Scientist: A phenylalanine on a helix marks the site on our target, a DUF433 domain-containing protein from Nocardia.

The target reads: MNDRDPMPGKQEIGERTIALVIQMHQWGLTPSRILREIIRLYPNVSTPELMDVMRSAFSLPYPAVQCIGGWWADGTGELSDTDLDAFLVEEISRHYRSGTP

Our starting minibinder, 86 residues long, reads: NFGYQLPPGGRAVFLFVRYDGKKATVTRAYISKRFSEELREKLEEIVERIDSAKSLEEAYRLAEEIERLMAEHGVPHGAFNYFIER

Co-folded model of the target and the binder:
Amino acid sequence: MNDRDPMPGKQEIGERTIALVIQMHQWGLTPSRILREIIRLYPNVSTPELMDVMRSAFSLPYPAVQCIGGWWADGTGELSDTDLDAFLVEEISRHYRSGTP
Amino acid sequence: NFGYQLPPGGRAVFLFVRYDGKKATVTRAYISKRFSEELREKLEEIVERIDSAKSLEEAYRLAEEIERLMAEHGVPHGAFNYFIER
Repeated sequence: MNDRDPMPGKQEIGERTIALVIQMHQWGLTPSRILREIIRLYPNVSTPELMDVMRSAFSLPYPAVQCIGGWWADGTGELSDTDLDAFLVEEISRHYRSGTP
Repeated sequence: NFGYQLPPGGRAVFLFVRYDGKKATVTRAYISKRFSEELREKLEEIVERIDSAKSLEEAYRLAEEIERLMAEHGVPHGAFNYFIER
């Protein structure tokens, strides 16, 4: 992971970030941990961008990532990390074929 | 629409359902702890009925019932998030 790459002024998360998400998943990170790492790399990332990168990385249908909207990295959202992971782990396993470069 | 985020302390229902062609199964449900006990009990009953629904139409009708019930209790639009996967 290269966290020194500059972000564009507008949060345009590109193919590099999608590839990093897939790599973190392959390393065994849970969805909530992956989201926290994206936020660390891009502190101004928006919730729609988080949804888009996870949807694109794992080929998820739009409704499957809606649970991200109930989650906040500071732990104040309706969904805890555990709640969020319970929703996303299953959807990723259903829609994503691991091992694809 | 897509990308909406609930403010901290927002009250929500999240519901994932799978329909296998014969029946619906609730694979994951979350009902806010901030709802009144009365509303939570009514919502839980409807979720149980979804988990035994024998048609996709019945599952969608029950999901609409959840939305109406939440609206009747003053819960803002966008607080019910559900997905019925075939």

Colleague: That is the target's Phe87, which meets the binder's strands. Every structure here comes from a model, and the effects on binding are computed from those structures rather than measured.

Scientist: Is the G9T+R28I mutant a stronger binder?

Colleague: No, it's predicted to be weaker than the start. The binder's loop Gly9 grazes target Thr76, and its strand residue Arg28 rests against Ala86 and Phe87. The mutant has no reliable placement, so I can't single out either change.

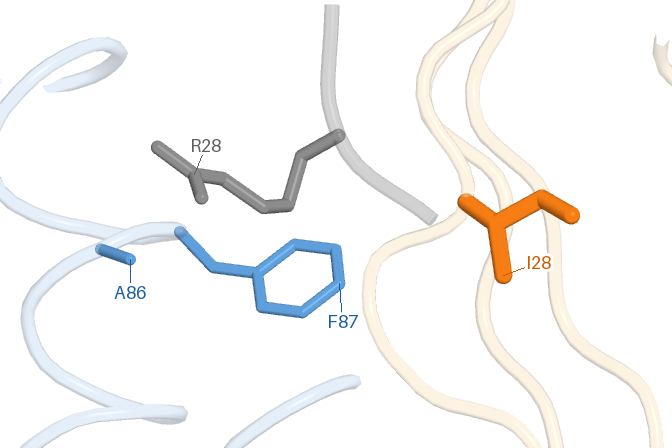
R28I overlaid on the earlier pose, with the old side chain gray, the new one orange, and target Ala86 and Phe87 blue. Here and below, any dashes link polar atoms that lie close in one sampled model; the text counts only contacts that most of the models share.

Scientist: Frankly, is P8Q bad news for binding?

Colleague: Yes, predicted binding suffers. The binder's loop Pro8 lies against target Trp72, while glutamine's contacts are uncertain. Proline's rigid ring may suit that aromatic surface.

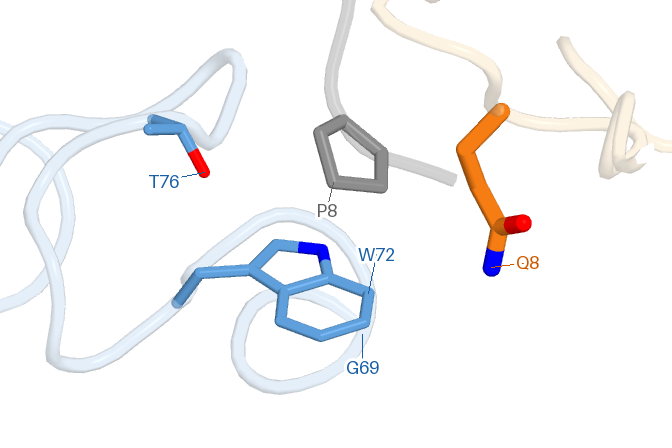
P8Q overlaid on the earlier pose, near target Gly69, Trp72 and Thr76.

Scientist: What's the likely effect of G10N+F16M?

Colleague: Likely a loss in binding. The binder's loop Gly10 brushes target Glu78, and Phe16, on its first strand, covers Ala64, Phe87 and Glu91. Losing that ring may matter, but the mutant can't be placed confidently.

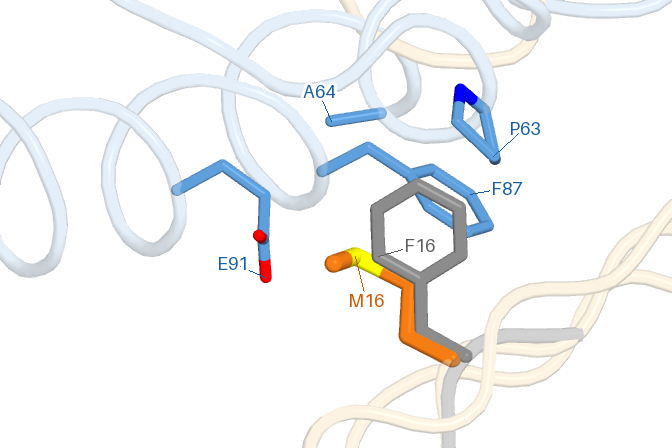
F16M overlaid on the earlier pose, near target Ala64, Phe87 and Glu91.

Scientist: Is Y30H an improvement or a regression?

Colleague: A large predicted improvement, making it the best design so far. On the binder's second strand, Tyr30 hydrogen-bonds to target Glu78's side chain and backbone. Histidine keeps the side-chain bond and the packing against Glu78, Leu79 and Phe87, but gives up the backbone bond and contact with Asp83. Binder Ser32's backbone gains a bond to Glu78, so perhaps the smaller ring lets this region settle better.

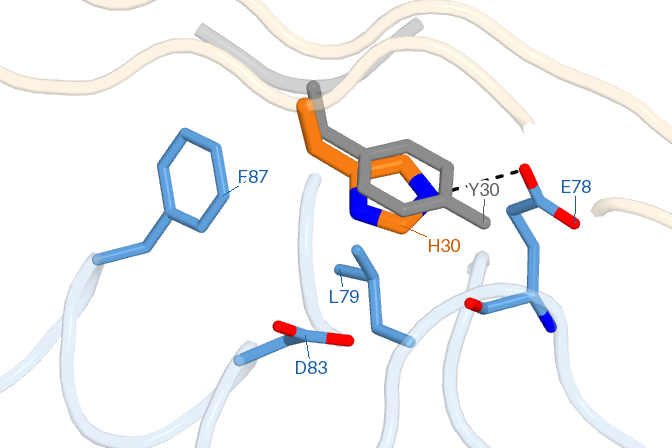
Y30H beside target Glu78, Leu79, Asp83 and Phe87.

Scientist: Does adding G10V+F16V improve or worsen binding?

Colleague: It worsens predicted binding greatly, leaving no trustworthy pose. Valine may restrict the binder's loop near target Glu78, or fill too little of the space beside Ala64 and Phe87.

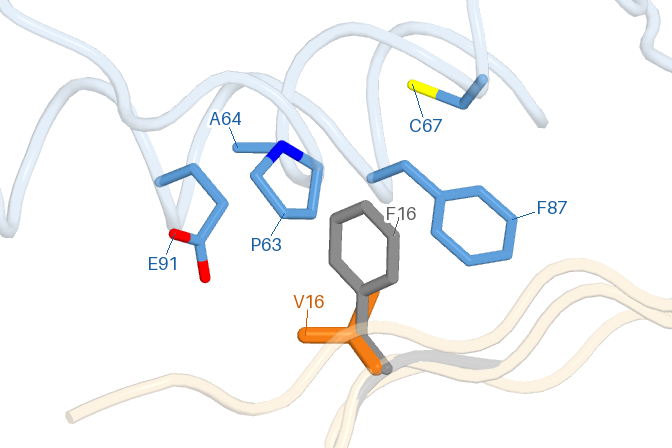
F16V overlaid on the earlier pose, near target Ala64, Cys67 and Phe87.

Scientist: Is F2Y+F16Y stronger or weaker than the best design so far?

Colleague: Stronger in the predictions, so both changes stay. Binder Tyr16 keeps phenylalanine's packing, adds target Cys67, and hydrogen-bonds to the backbone of Pro63, Ala64 and Cys67. In the binder's opening loop, Tyr2 keeps target Tyr62 but trades Met51 and Gln66 for a hydrogen bond to Asp52. Binder Ala12's backbone also bonds to target Glu78. Either new hydroxyl could be responsible.

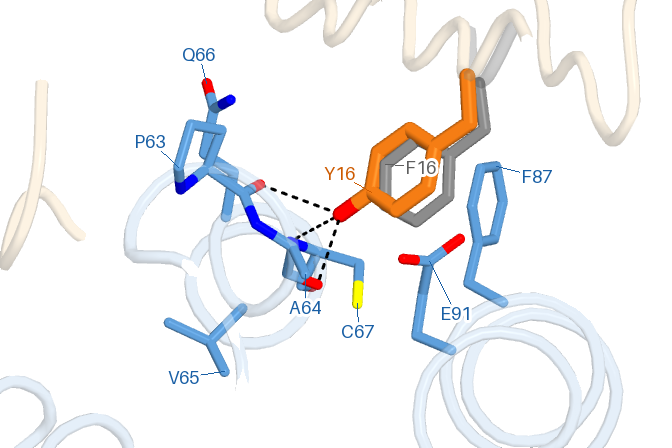
F16Y beside target Pro63, Ala64, Cys67 and Phe87.

Scientist: Does Y4N+E85Y make a stronger binder?

Colleague: No, it's predicted to be far weaker. Binder loop position 4 loses its light contact with target Thr47, Met51 and Gly69. On the third strand, Glu85 forms a salt bridge with target Arg94 and a hydrogen bond with His95; tyrosine instead hydrogen-bonds to Glu91 and Arg94. The binder shifts, and its Tyr2 and Gln5 lose contacts, so the cost may be spread out.

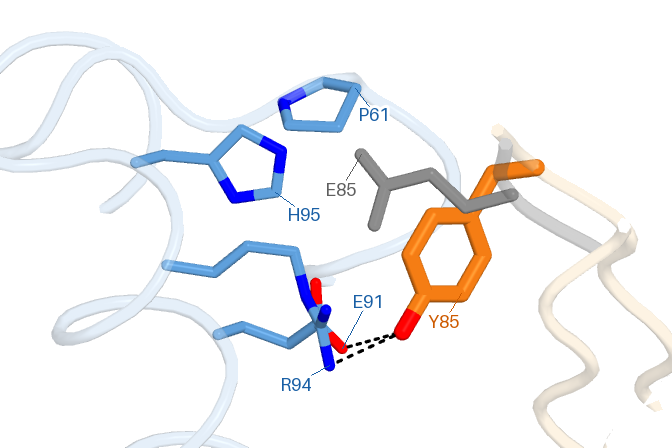
E85Y beside target Glu91, Arg94 and His95.

Scientist: Is Y16V bad news?

Colleague: Yes, modelled binding drops. Valine reaches only target Phe87, losing tyrosine's other packing and its bonds to the target backbone. This strand position apparently needs more reach.

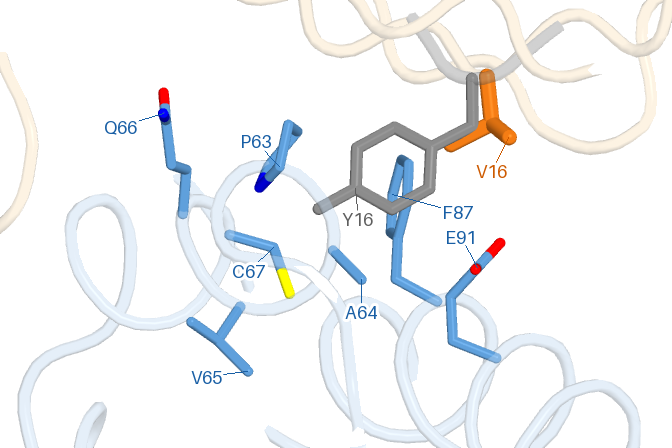
Y16V beside target Pro63, Ala64, Cys67 and Phe87.

Scientist: What should we expect from R34H+R86Q?

Colleague: Likely a gain in binding, and both changes carry forward. Neither binder loop arginine has a steady target contact. His34 only skims target Glu78 and Gln86 holds nothing, so the contacts don't explain the gain.

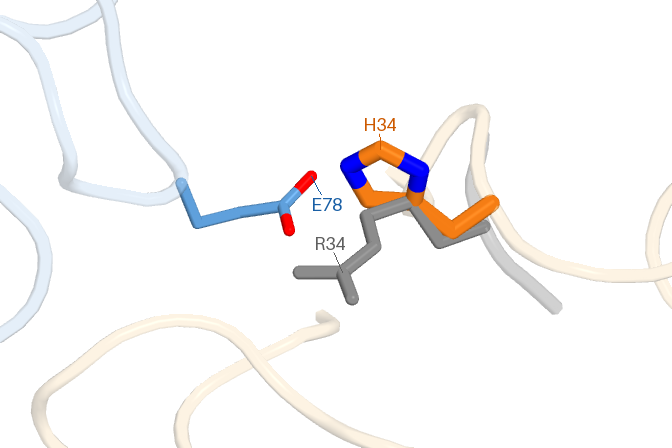
R34H near target Glu78.

Scientist: Is R11H a step forward or back from that design?

Colleague: A long step back in predicted binding. The binder's loop Arg11 lies against target Gly69 and hydrogen-bonds to its backbone. Histidine, probably too short for that, merely brushes Glu78. Binder Tyr82's backbone bond to target Gln66 also disappears.

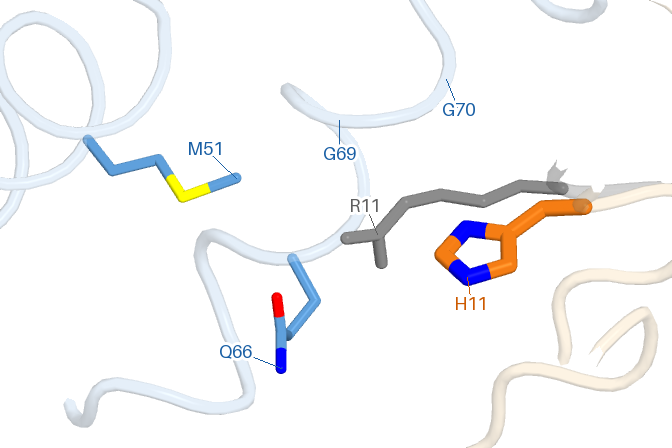
R11H near target Gln66, Gly69 and Gly70.

Scientist: Can you tell me whether Y60K helps or hurts?

Colleague: It's predicted to hurt. Neither residue steadily contacts the target from the binder's second helix. Target Gln66 gains a bond with binder Arg11 and loses its bond with Tyr82, which leaves the cause unclear.

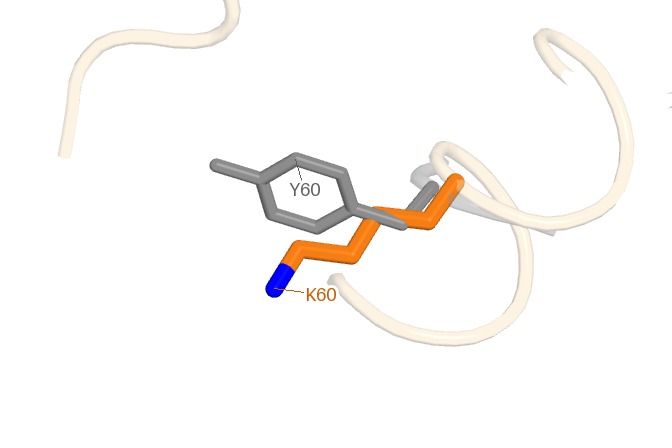
Y60K, with no target residue close enough to draw.

Scientist: Is H30L stronger or weaker?

Colleague: Much weaker by prediction, with no dependable pose. Leucine could offer packing against target Leu79 and Phe87, but it can't hydrogen-bond to Glu78 as histidine and tyrosine do. That suggests this position needs a polar group.

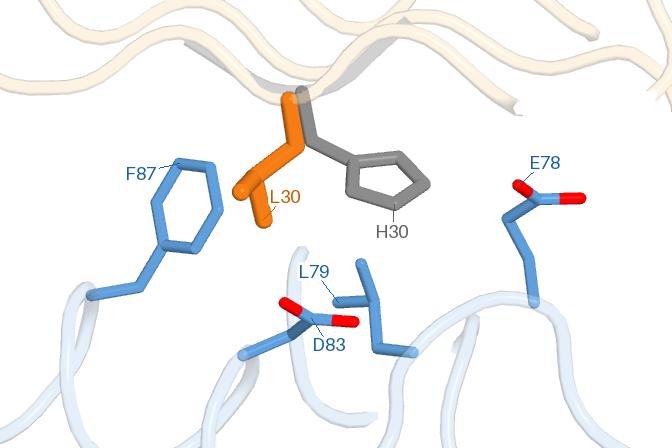
H30L overlaid on the earlier pose, near target Glu78, Leu79 and Phe87.

Scientist: Does Y16F+F83R bind more strongly?

Colleague: No, computed binding is far weaker, and the placement is uncertain. Binder position 16 loses the hydroxyl that bonds to the target backbone. On the third strand, a charged side chain replaces Phe83, which covers target Pro61, Pro63 and Ala64. That nonpolar patch seems a poor home for arginine, though either change could be costly.

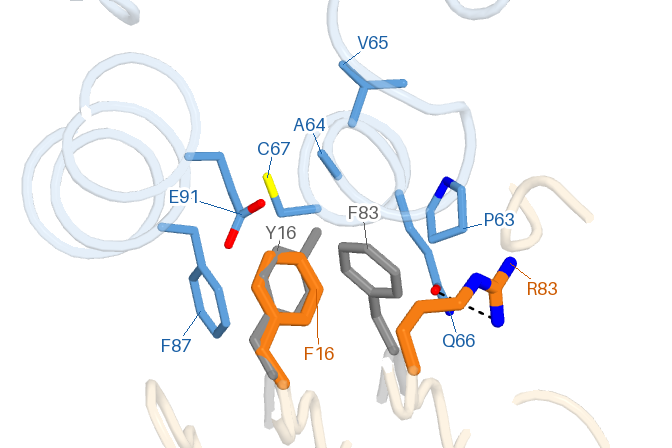
Y16F+F83R near target Pro63, Ala64, Cys67 and Phe87.

Scientist: Does Y16K+F35A spell trouble?

Colleague: Yes, predicted binding suffers badly, and no convincing pose emerges. Flexible, charged lysine probably can't replace binder Tyr16's ring against target Cys67 and Phe87. The binder's loop Phe35 has no steady target contact, but its loss might affect the fold.

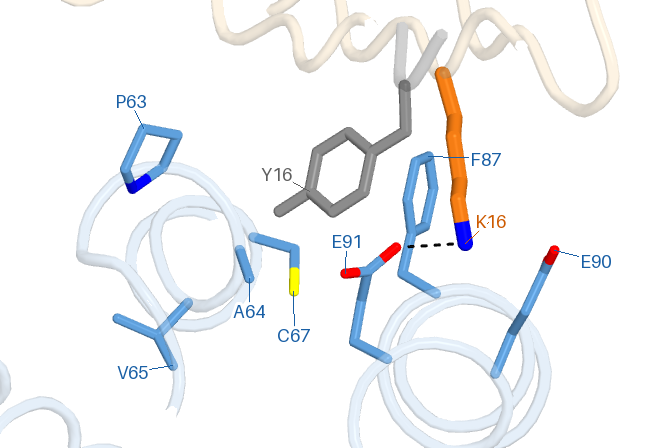
Y16K near target Ala64, Cys67, Phe87 and Glu91.

Scientist: What's the likely effect of F14Y+R28M?

Colleague: Likely a large loss. On the binder's first strand, Phe14 nestles among target Cys67, Gly70, Glu78, Leu79 and Phe87. Tyrosine bonds to Gly70's backbone but packs against only Cys67 and Leu79. Binder Met28 keeps target Phe87 and loses Ala86. The new bond apparently can't offset the pair's lost packing.

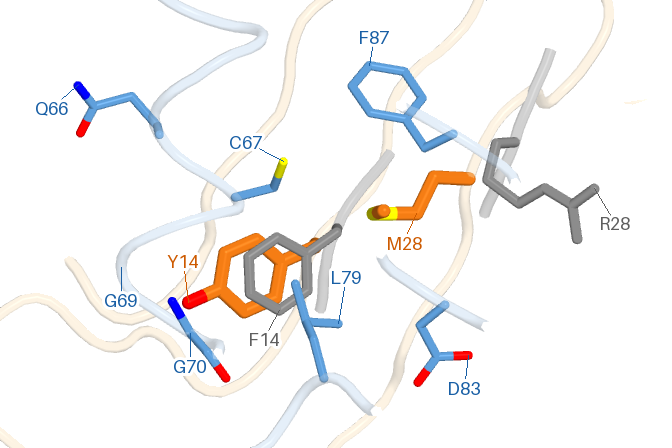
F14Y+R28M beside target Cys67, Gly70, Leu79 and Phe87.

Scientist: Is P8Y+Y82M an improvement or a regression?

Colleague: A large predicted regression, with the new contacts unresolved. Binder Pro8 fits against target Trp72 and Thr76, where tyrosine may be too bulky. Binder Tyr82, on the third strand, bonds to target Gln66 through its backbone, which methionine could in principle also do, but I can't separate their effects.

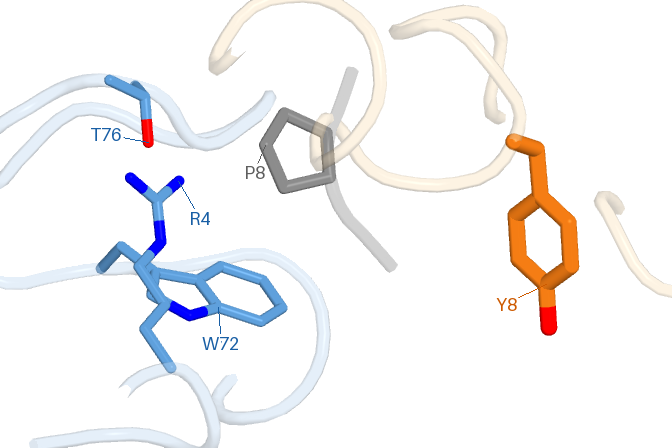
P8Y overlaid on the earlier pose, near target Arg4, Trp72 and Thr76.

Scientist: Does P8T+Y16I improve or worsen binding?

Colleague: It's expected to worsen it sharply, and the pose is unreliable. Threonine lacks proline's ring for target Trp72, while isoleucine lacks tyrosine's ring and hydroxyl for the helix around Ala64. Both may contribute.

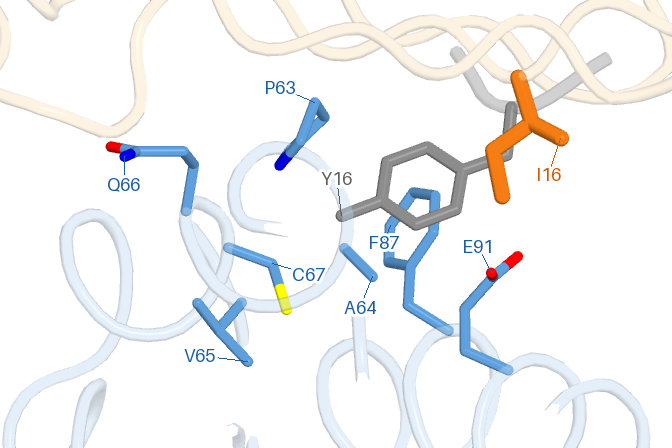
Y16I near target Pro63, Ala64, Cys67 and Phe87.

Scientist: Which design ranks best overall?

Colleague: The one carrying F2Y+F16Y+Y30H+R34H+R86Q. It has a confidently modelled interface and is predicted to bind far better than the start.

Its sequence is: NYGYQLPPGGRAVFLYVRYDGKKATVTRAHISKHFSEELREKLEEIVERIDSAKSLEEAYRLAEEIERLMAEHGVPHGAFNYFIEQ

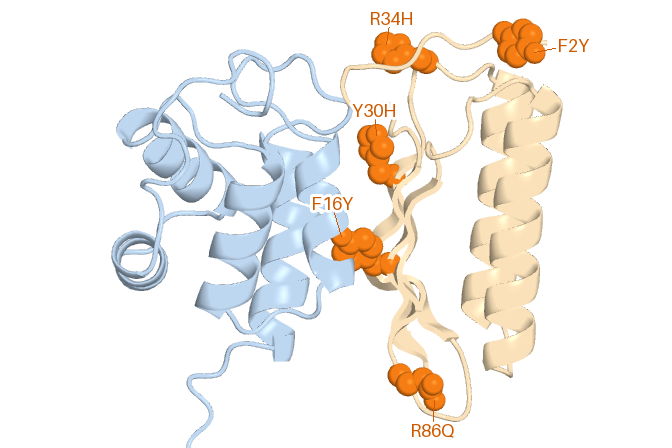
The final complex, with the target pale blue, the binder pale orange, and side chains that differ from the start as orange spheres.

Scientist: So what does this target want from a binder?

Colleague: The predictions favor rings around the target's Phe87, with polar groups where they find partners. On the binder, that means phenylalanine at 14 for broad packing, tyrosine at 16 to reach the target's helix backbone, and histidine at 30 to engage Glu78 alongside binder Ser32.

Around that core, they favor binder Pro8 against target Trp72 and a long Arg11 reaching target Gly69. The best design also keeps Arg28 on target Ala86 and Phe87, Phe83 on the proline patch, and Glu85 paired with target Arg94, although the evidence for these, as for Phe14, comes from paired changes.

They disfavor nonaromatic side chains at 16, leucine at 30, and replacing Pro8. A new hydrogen bond is no guarantee of better predicted binding when packing or a salt bridge is lost along with it.